# Substitutions in a nanobody designed against an HPr phosphocarrier protein

The starting design was a nanobody (VHH) set against the HPr family phosphocarrier protein of Alicyclobacillus fastidiosus. Every structure and effect on binding here was computed by a predictive model, not measured.

Target: MFRKKVTVHETSLTHQEASQIVREAHRFSSDIYIEKGNKTASAKSVLGLIALMISPGETVTVAASGTDAGLAVQSISTLLEK

Starting nanobody: QVQLVETGGGSVQAGDSLTLSCAASERISSFNVVGWYRQVPGKEREPVAALWIEDGSTNYADSVEGRFTISRDNAKNTMYLRMSSLKPEDTAVYYCAASRLDRDGKEYYYWGQGTQVTVSS

Backbone model:
């Protein structure tokens, strides 16, 4: 399991922004999750990501498990930070 | 095809309560996340309340925390949004939504047609 804390800079996760994250997540075979407090959503679920209601400046954790998990965490973290 | 049908919208006064219902054509246990969203003209849909099916955890927008409650009745395949202490700012079209993930992680998600809630001062 790879985990990285990320500060979200500009994203109120609208449908459009969540779709972008989901498209990137699908490039990886790993299971990928975003954690905010005690809430967790699959990075492959648009409605799940929107349901986290992440505000700009919040800190979340990107977590992944699988053969490409390190690359997956890095890629999704980059999208959330910018 | 999964169908979601909202009922219970209407016009009320500030301070009133209103309960929205969302009837699903399939078992709620088959979804990954279900929830209520709202849209004011000129803005994108925003989440109001969400419930994750696997563990039953919920999340609420800051603007409704403590006033709104999402719940479900699995036997009736229906989920609810109980809204209390309504404010004019709660005026919007409210949508029920649900998603399901398949074994490959592909998401299928569904929206209802929306129900109008109008809160007058």
């Amino acid at each position: 399991m790879f985990r990285k804390k990320v500060t979200v800079h500009e994203t109120s996760l609208t449908h459009q922004e969540a779709s972008q994250i989901v498209r990137e997540a699908h490039r990886f075979s790993s299971d990928i999750y975003i954690e905010k407090g005690n809430k967790t959503a699959s990075a492959k679920s648009v409605l799940g990501l929107i349901a986290l209601m992440i505000s700009p400046g919040e800190t979340v954790t990107v977590a992944a498990s699988g053969t490409d998990a390190g690359l997956a965490v890095q890629s999704i973290s980059t999208l959330l930070e910018k | 095809q999964v169908q979601l049908v909202e009922t219970g919208g209407g016009s009320v006064q500030a301070g009133d309560s209103l309960t929205l219902s969302c009837a699903a054509s399939e078992r709620i246990s088959s979804f990954n996340v279900v929830g209520w969203y709202r849209q004011v003209p000129g803005k994108e849909r925003e989440p109001v309340a969400a419930l994750w099916i696997e563990d039953g955890s919920t999340n609420y927008a800051d603007s409704v925390e403590g006033r709104f409650t999402i719940s479900r009745d699995n036997a009736k395949n229906t989920m609810y949004l109980r809204m209390s202490s309504l404010k004019p700012e709660d005026t919007a079209v409210y949508y029920c939504a649900a998603s399901r993930l398949d074994r490959d992680g592909k998401e299928y998600y569904y929206w209802g047609q929306g129900t109008q809630v109008t809160v007058s001062s």

With each chain numbered sequentially, the nanobody covered a hydrophobic helical patch. Its Val33, Ser99 and Tyr109 lay against target Leu47, its Tyr37 and Pro47 against target Ile50, and its Ala50 and Trp52 against target Ala51. Nanobody Asn59 hydrogen-bonded to the target backbone at Ala51 and Leu52, as did Glu107 at target Val46 and Leu47. Each trial modified the best design so far, the incumbent.

Trial 1. The predicted affinity with V34I and W52F about equalled the incumbent's. In CDR2, Phe52 lost the tryptophan's hydrogen bond to the target Thr40 backbone but gained packing on target Lys39, possibly an even trade. Position 34 made no steady contact, and the starting design stayed.

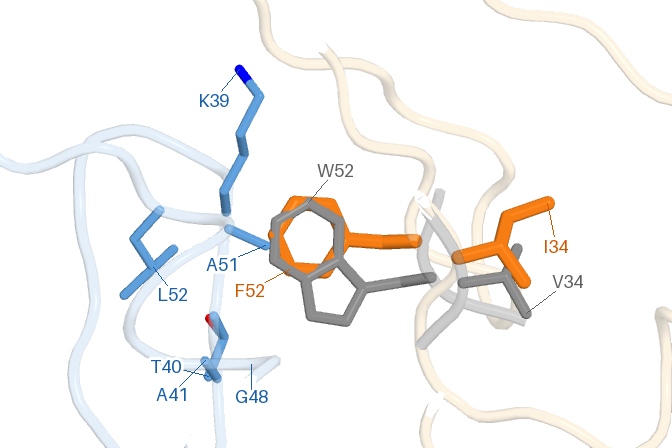
W52F and V34I with target Lys39, Thr40 and Leu52, showing old side chains in gray, new ones in orange and target residues in blue. Throughout, dashed lines are the polar contacts of just the one model drawn; the text follows the consensus of the predictions, so the two can differ.

Trial 2. After A50T, S57G and L101V, the modelled interface was plausibly less stable. Ala50 and Leu101 had rested on target Ala51 and Ser45 respectively, while Ser57 grazed target Lys39. The variant could not be placed reliably, leaving the cause unclear.

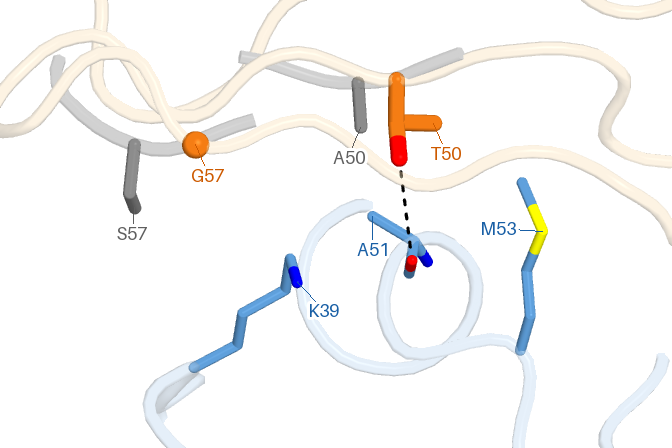
A50T and S57G with target Lys39, Ala51 and Met53.

Trial 3. N59Y, L101F and G105A gave a worse predicted binder. No dependable pose emerged. A bulky tyrosine may have been unable to reproduce Asn59's bonds to the target backbone, though either CDR3 substitution could also have mattered.

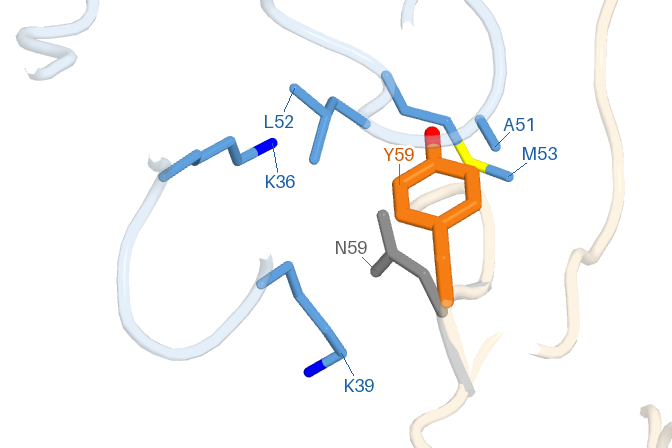
N59Y, laid onto the earlier pose, with target Lys39, Ala51 and Leu52.

Trial 4. The affinity computed for E107M and Y109G trailed the incumbent's by a wide margin. Glu107 had hydrogen-bonded to target Ser45 and the adjoining backbone, and Tyr109 to target His15. Neither new residue offered an equivalent polar group, which may explain why no convincing complex emerged.

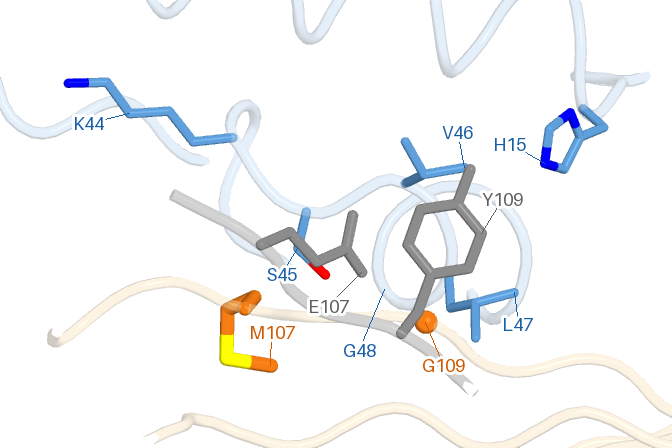
E107M and Y109G with target His15, Ser45, Val46 and Leu47.

Trial 5. After W52F and Y108E, the interface was predicted to be far more stable, and this became the incumbent. Phe52 again exchanged the bond to target Thr40 for packing on target Lys39, while Tyr109 lost its bond to target His15. The contrast with trial 1 suggested a role for Y108E, but neither residue at 108 touched the target steadily, so the contacts did not explain the gain.

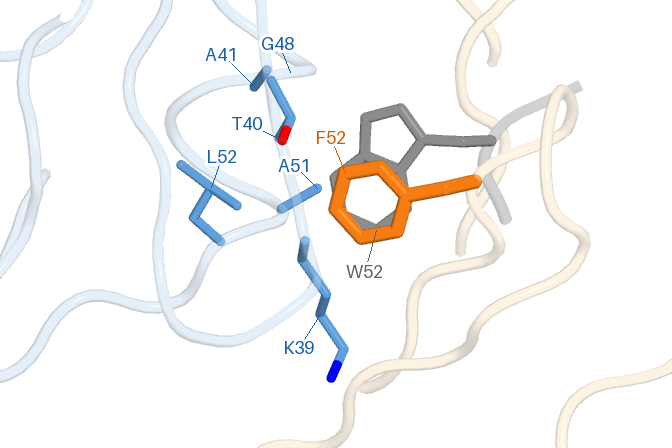
W52F with target Lys39, Thr40, Ala51 and Leu52.

Trial 6. V34I, D55S and K106I made a better predicted binder, and all were carried forward. Position 55 lost a faint contact with target Asn38, Ile106 brushed target His26, and position 34 still lacked steady contact. Phe52 added packing on target Thr40. That packing or the removal of two charges may have helped, but no substitution was isolated.

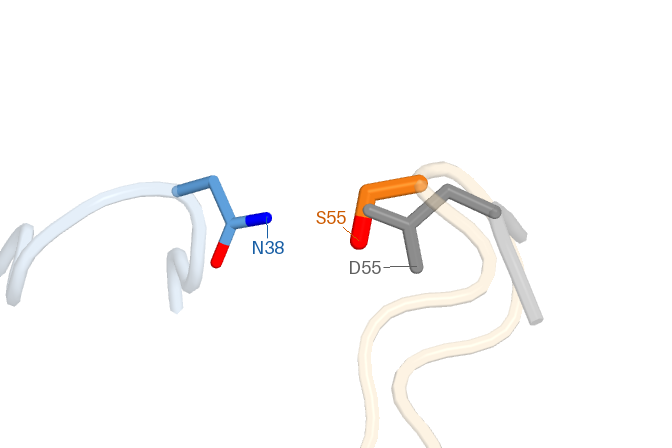
D55S with target Asn38.

Trial 7. The expected affinity with R103G and I106L roughly matched that of the incumbent, which stayed. Position 103 had no steady contact either way, and Leu106 skimmed target His26 as isoleucine had. Leu101 lost its packing on target Lys44 without an evident net cost.

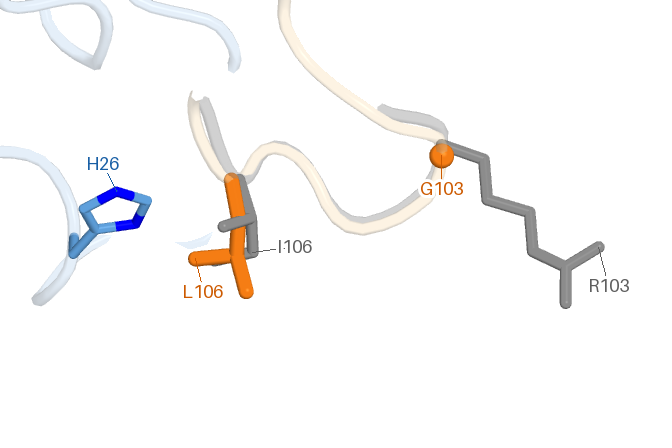
I106L and R103G with target His26.

Trial 8. N59K, L101F and E107V left the modelled interface far less stable. There was no trustworthy pose. Both Asn59 and Glu107 had bonded to the backbone of the target helix, so losing those anchors together was a likely cause, although L101F could have contributed.

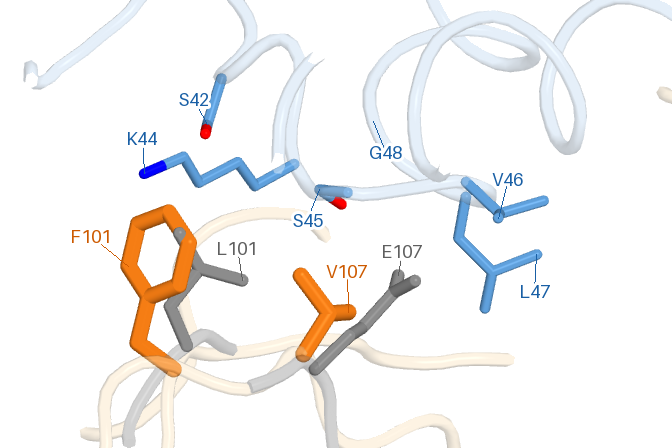
E107V and L101F, laid onto the earlier pose, with target Lys44, Ser45 and Val46.

Trial 9. A50L, S55T and T58Y produced a worse predicted binder. Leu50 reached beyond target Ala51 to Leu47 and Ile50, while positions 55 and 58 stayed peripheral. However, nanobody Pro47, Phe52 and Leu101 lost packing on target Met53, Thr40 and Lys44 respectively. The larger leucine may have shifted an already close fit.

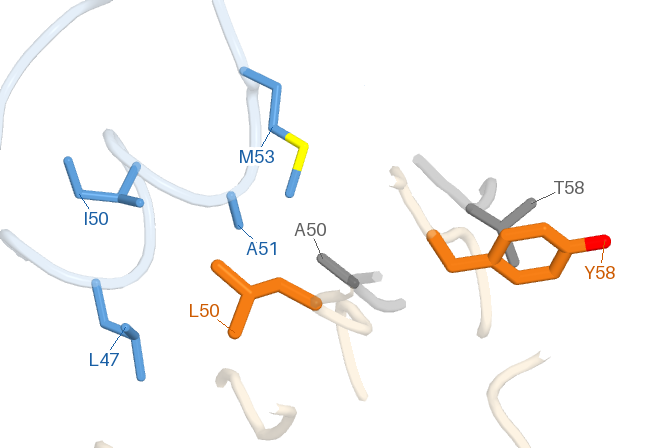
A50L and T58Y with target Leu47, Ile50, Ala51 and Met53.

Trial 10. The predicted affinity conferred by I34V and S57A exceeded the incumbent's, and both were kept. Ala57 packed against target Asn38, whose backbone the serine had hydrogen-bonded to. The restored Val34 made no steady contact. A methyl group may have suited this edge better, though an indirect effect of the reversion remained possible.

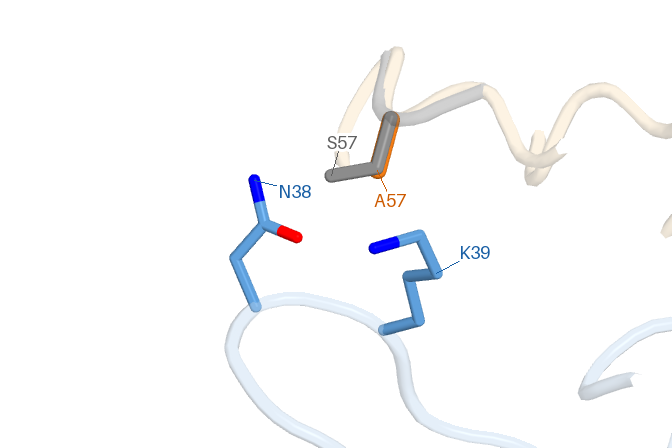
S57A with target Asn38 and Lys39.

Trial 11. With F52Y and Y109D, the computed interface was much less stable. Tyr52 hydrogen-bonded to the target backbone at Ala51 and Leu52 but gave up packing on Thr40 and Leu52. Asp109 still met target Leu47, and Glu107 lost its bond to target Ser45. A carboxylate beside a hydrophobic leucine was probably costly, as burying the new hydroxyl may have been.

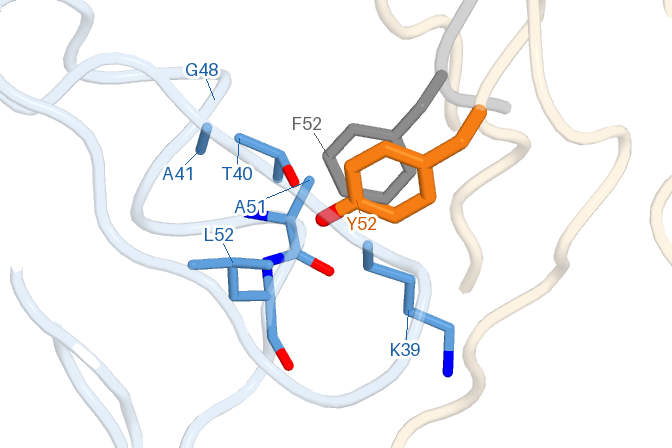
F52Y with target Thr40, Ala51 and Leu52.

Trial 12. A98L, S99I and L101W yielded a worse binder in the prediction. Leu98 lost a marginal contact with target Leu47, which Ile99 still touched. Trp101 left target Lys44 and spread over Tyr33, Thr40, Ala41, Ser42 and Ser45, while Glu107 lost packing on target Val46. The added bulk may have disturbed the seating of CDR3.

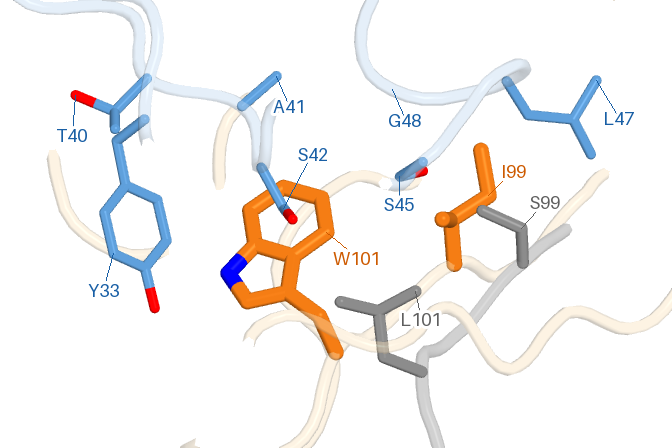
L101W and S99I with target Tyr33, Ser42, Ser45 and Leu47.

Trial 13. The affinity predicted for L101F and E107T fell far below the incumbent's. The variant had no reliable placement. Leu101 had lain against target Lys44 and Ser45, next to Glu107's hydrogen bonds. Short, neutral threonine probably could not replace those bonds, though L101F was again a confounder.

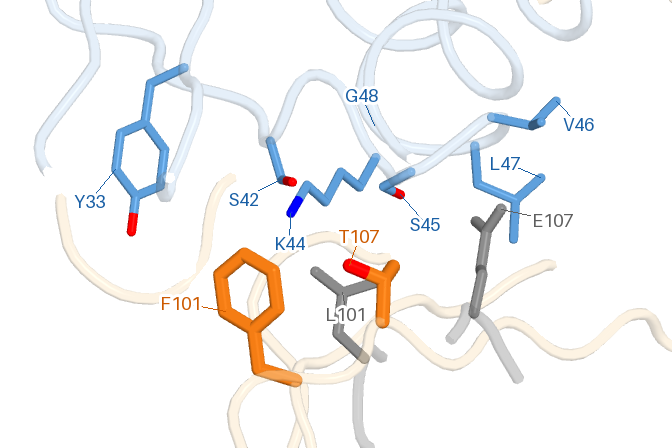
E107T and L101F with target Lys44, Ser45, Val46 and Leu47.

Trial 14. After S55R, A98V and S99T, the modelled interface was plausibly as stable as before, and the incumbent stayed. Arg55 and Val98 kept glancing contacts with target Asn38 and Leu47 respectively. Thr99 preserved serine's packing on target Leu47, and Leu101 additionally reached target Ser42. Modest growth at 98 and 99 seemed tolerated.

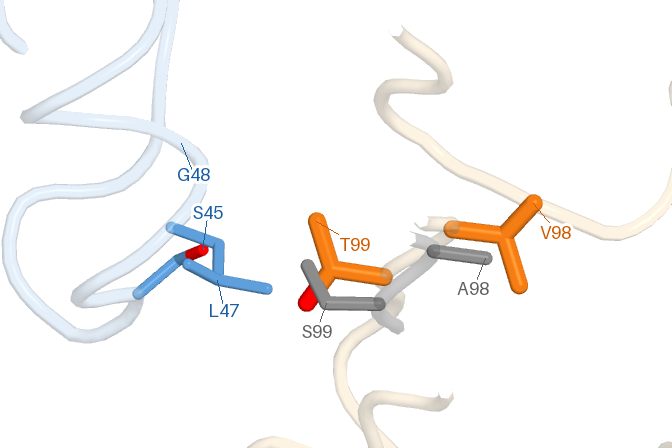
S99T and A98V with target Ser45, Leu47 and Gly48.

Trial 15. V33I and F52W made a far worse predicted binder. Ile33, like valine, only grazed the target helix. Trp52 regained its backbone bond to target Thr40 in place of packing there. This fitted a preference for phenylalanine in this background, but V33I was not separated out, and the contacts hardly explained so large a drop.

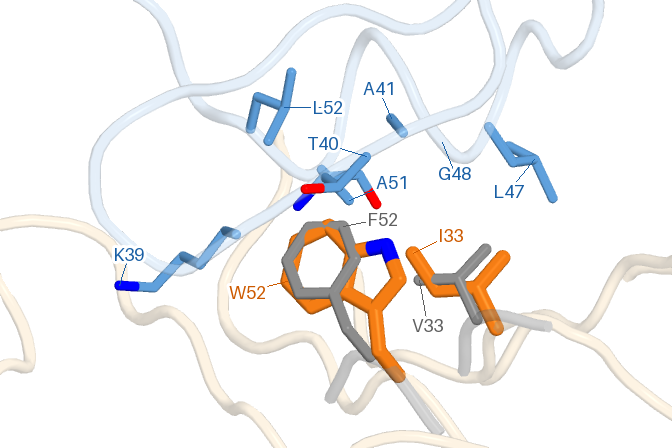
F52W and V33I with target Thr40, Leu47 and Ala51.

Trial 16. The computed affinity with V33R and G105E trailed the incumbent's. Both positions had touched the target only lightly. Arg33 now hydrogen-bonded to target Ser45 and lay against Gly48, while Glu105 formed a salt bridge with target Lys44 but approached target Asp31. Repulsion between the acids, or the cost of burying arginine, may have outweighed the new bonds.

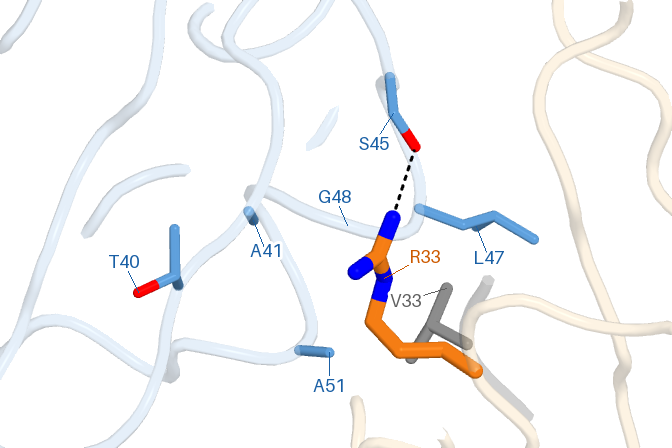
V33R with target Ser45, Leu47 and Gly48.

Trial 17. Following A50V, S55I and L101R, the predicted interface was far less stable. Val50 added contact with target Met53, and Ile55 stayed marginal. Arg101 left target Lys44 and Ser45 for Ser42, and Phe52 lost packing on target Thr40. Crowding at 50 or a positive charge near the target lysine could have been responsible.

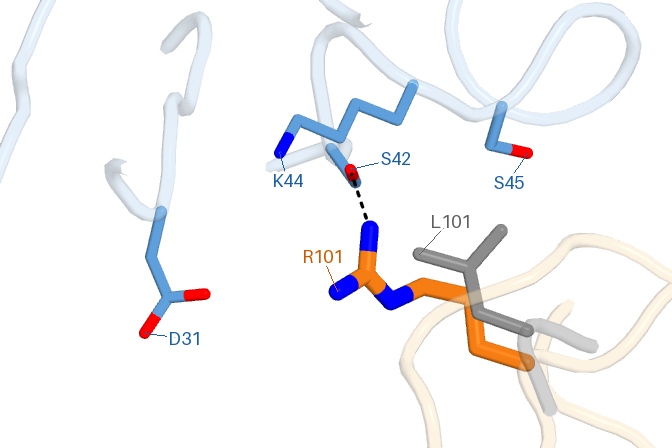
L101R with target Asp31, Ser42, Lys44 and Ser45.

The best design came from trial 10 and carried W52F, D55S, S57A, K106I and Y108E. It was predicted to bind far better than the start, with a confidently modelled interface.

Final nanobody: QVQLVETGGGSVQAGDSLTLSCAASERISSFNVVGWYRQVPGKEREPVAALFIESGATNYADSVEGRFTISRDNAKNTMYLRMSSLKPEDTAVYYCAASRLDRDGIEEYYWGQGTQVTVSS

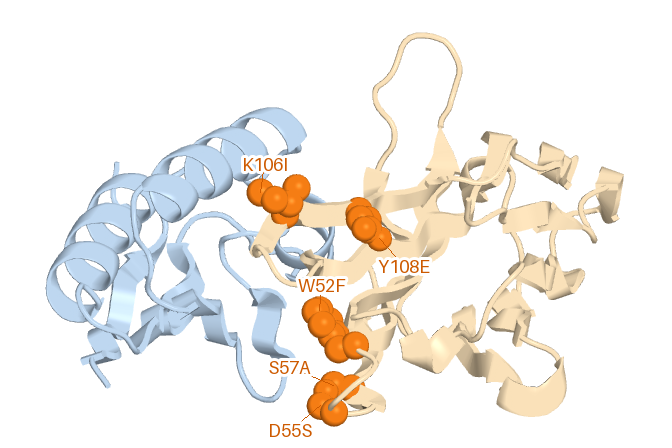
The final complex, with the target pale blue, the nanobody pale orange and side chains that differ from the start as orange spheres.

For this target, the predictions favored close hydrophobic packing flanked by polar anchors. Nanobody Tyr37 and Pro47 covered target Ile50, while Ser99, Tyr109 and Trp111 covered target Leu47. The apparent anchors were Asn59, with an amide suited to bonding to backbone, and Glu107, with a carboxylate suited to the start of a helix. The preferred nanobody also had phenylalanine at 52, small alanines at 50 and 57, leucine at 101 and, for reasons the contacts left open, glutamate at 108.

The predictions disfavored variants that replaced either anchor, enlarged position 33 or 50, exchanged Leu101, or removed the ring at 109, although each such substitution came with others. Extra contacts were no guarantee of better predicted binding, particularly when existing packing was lost.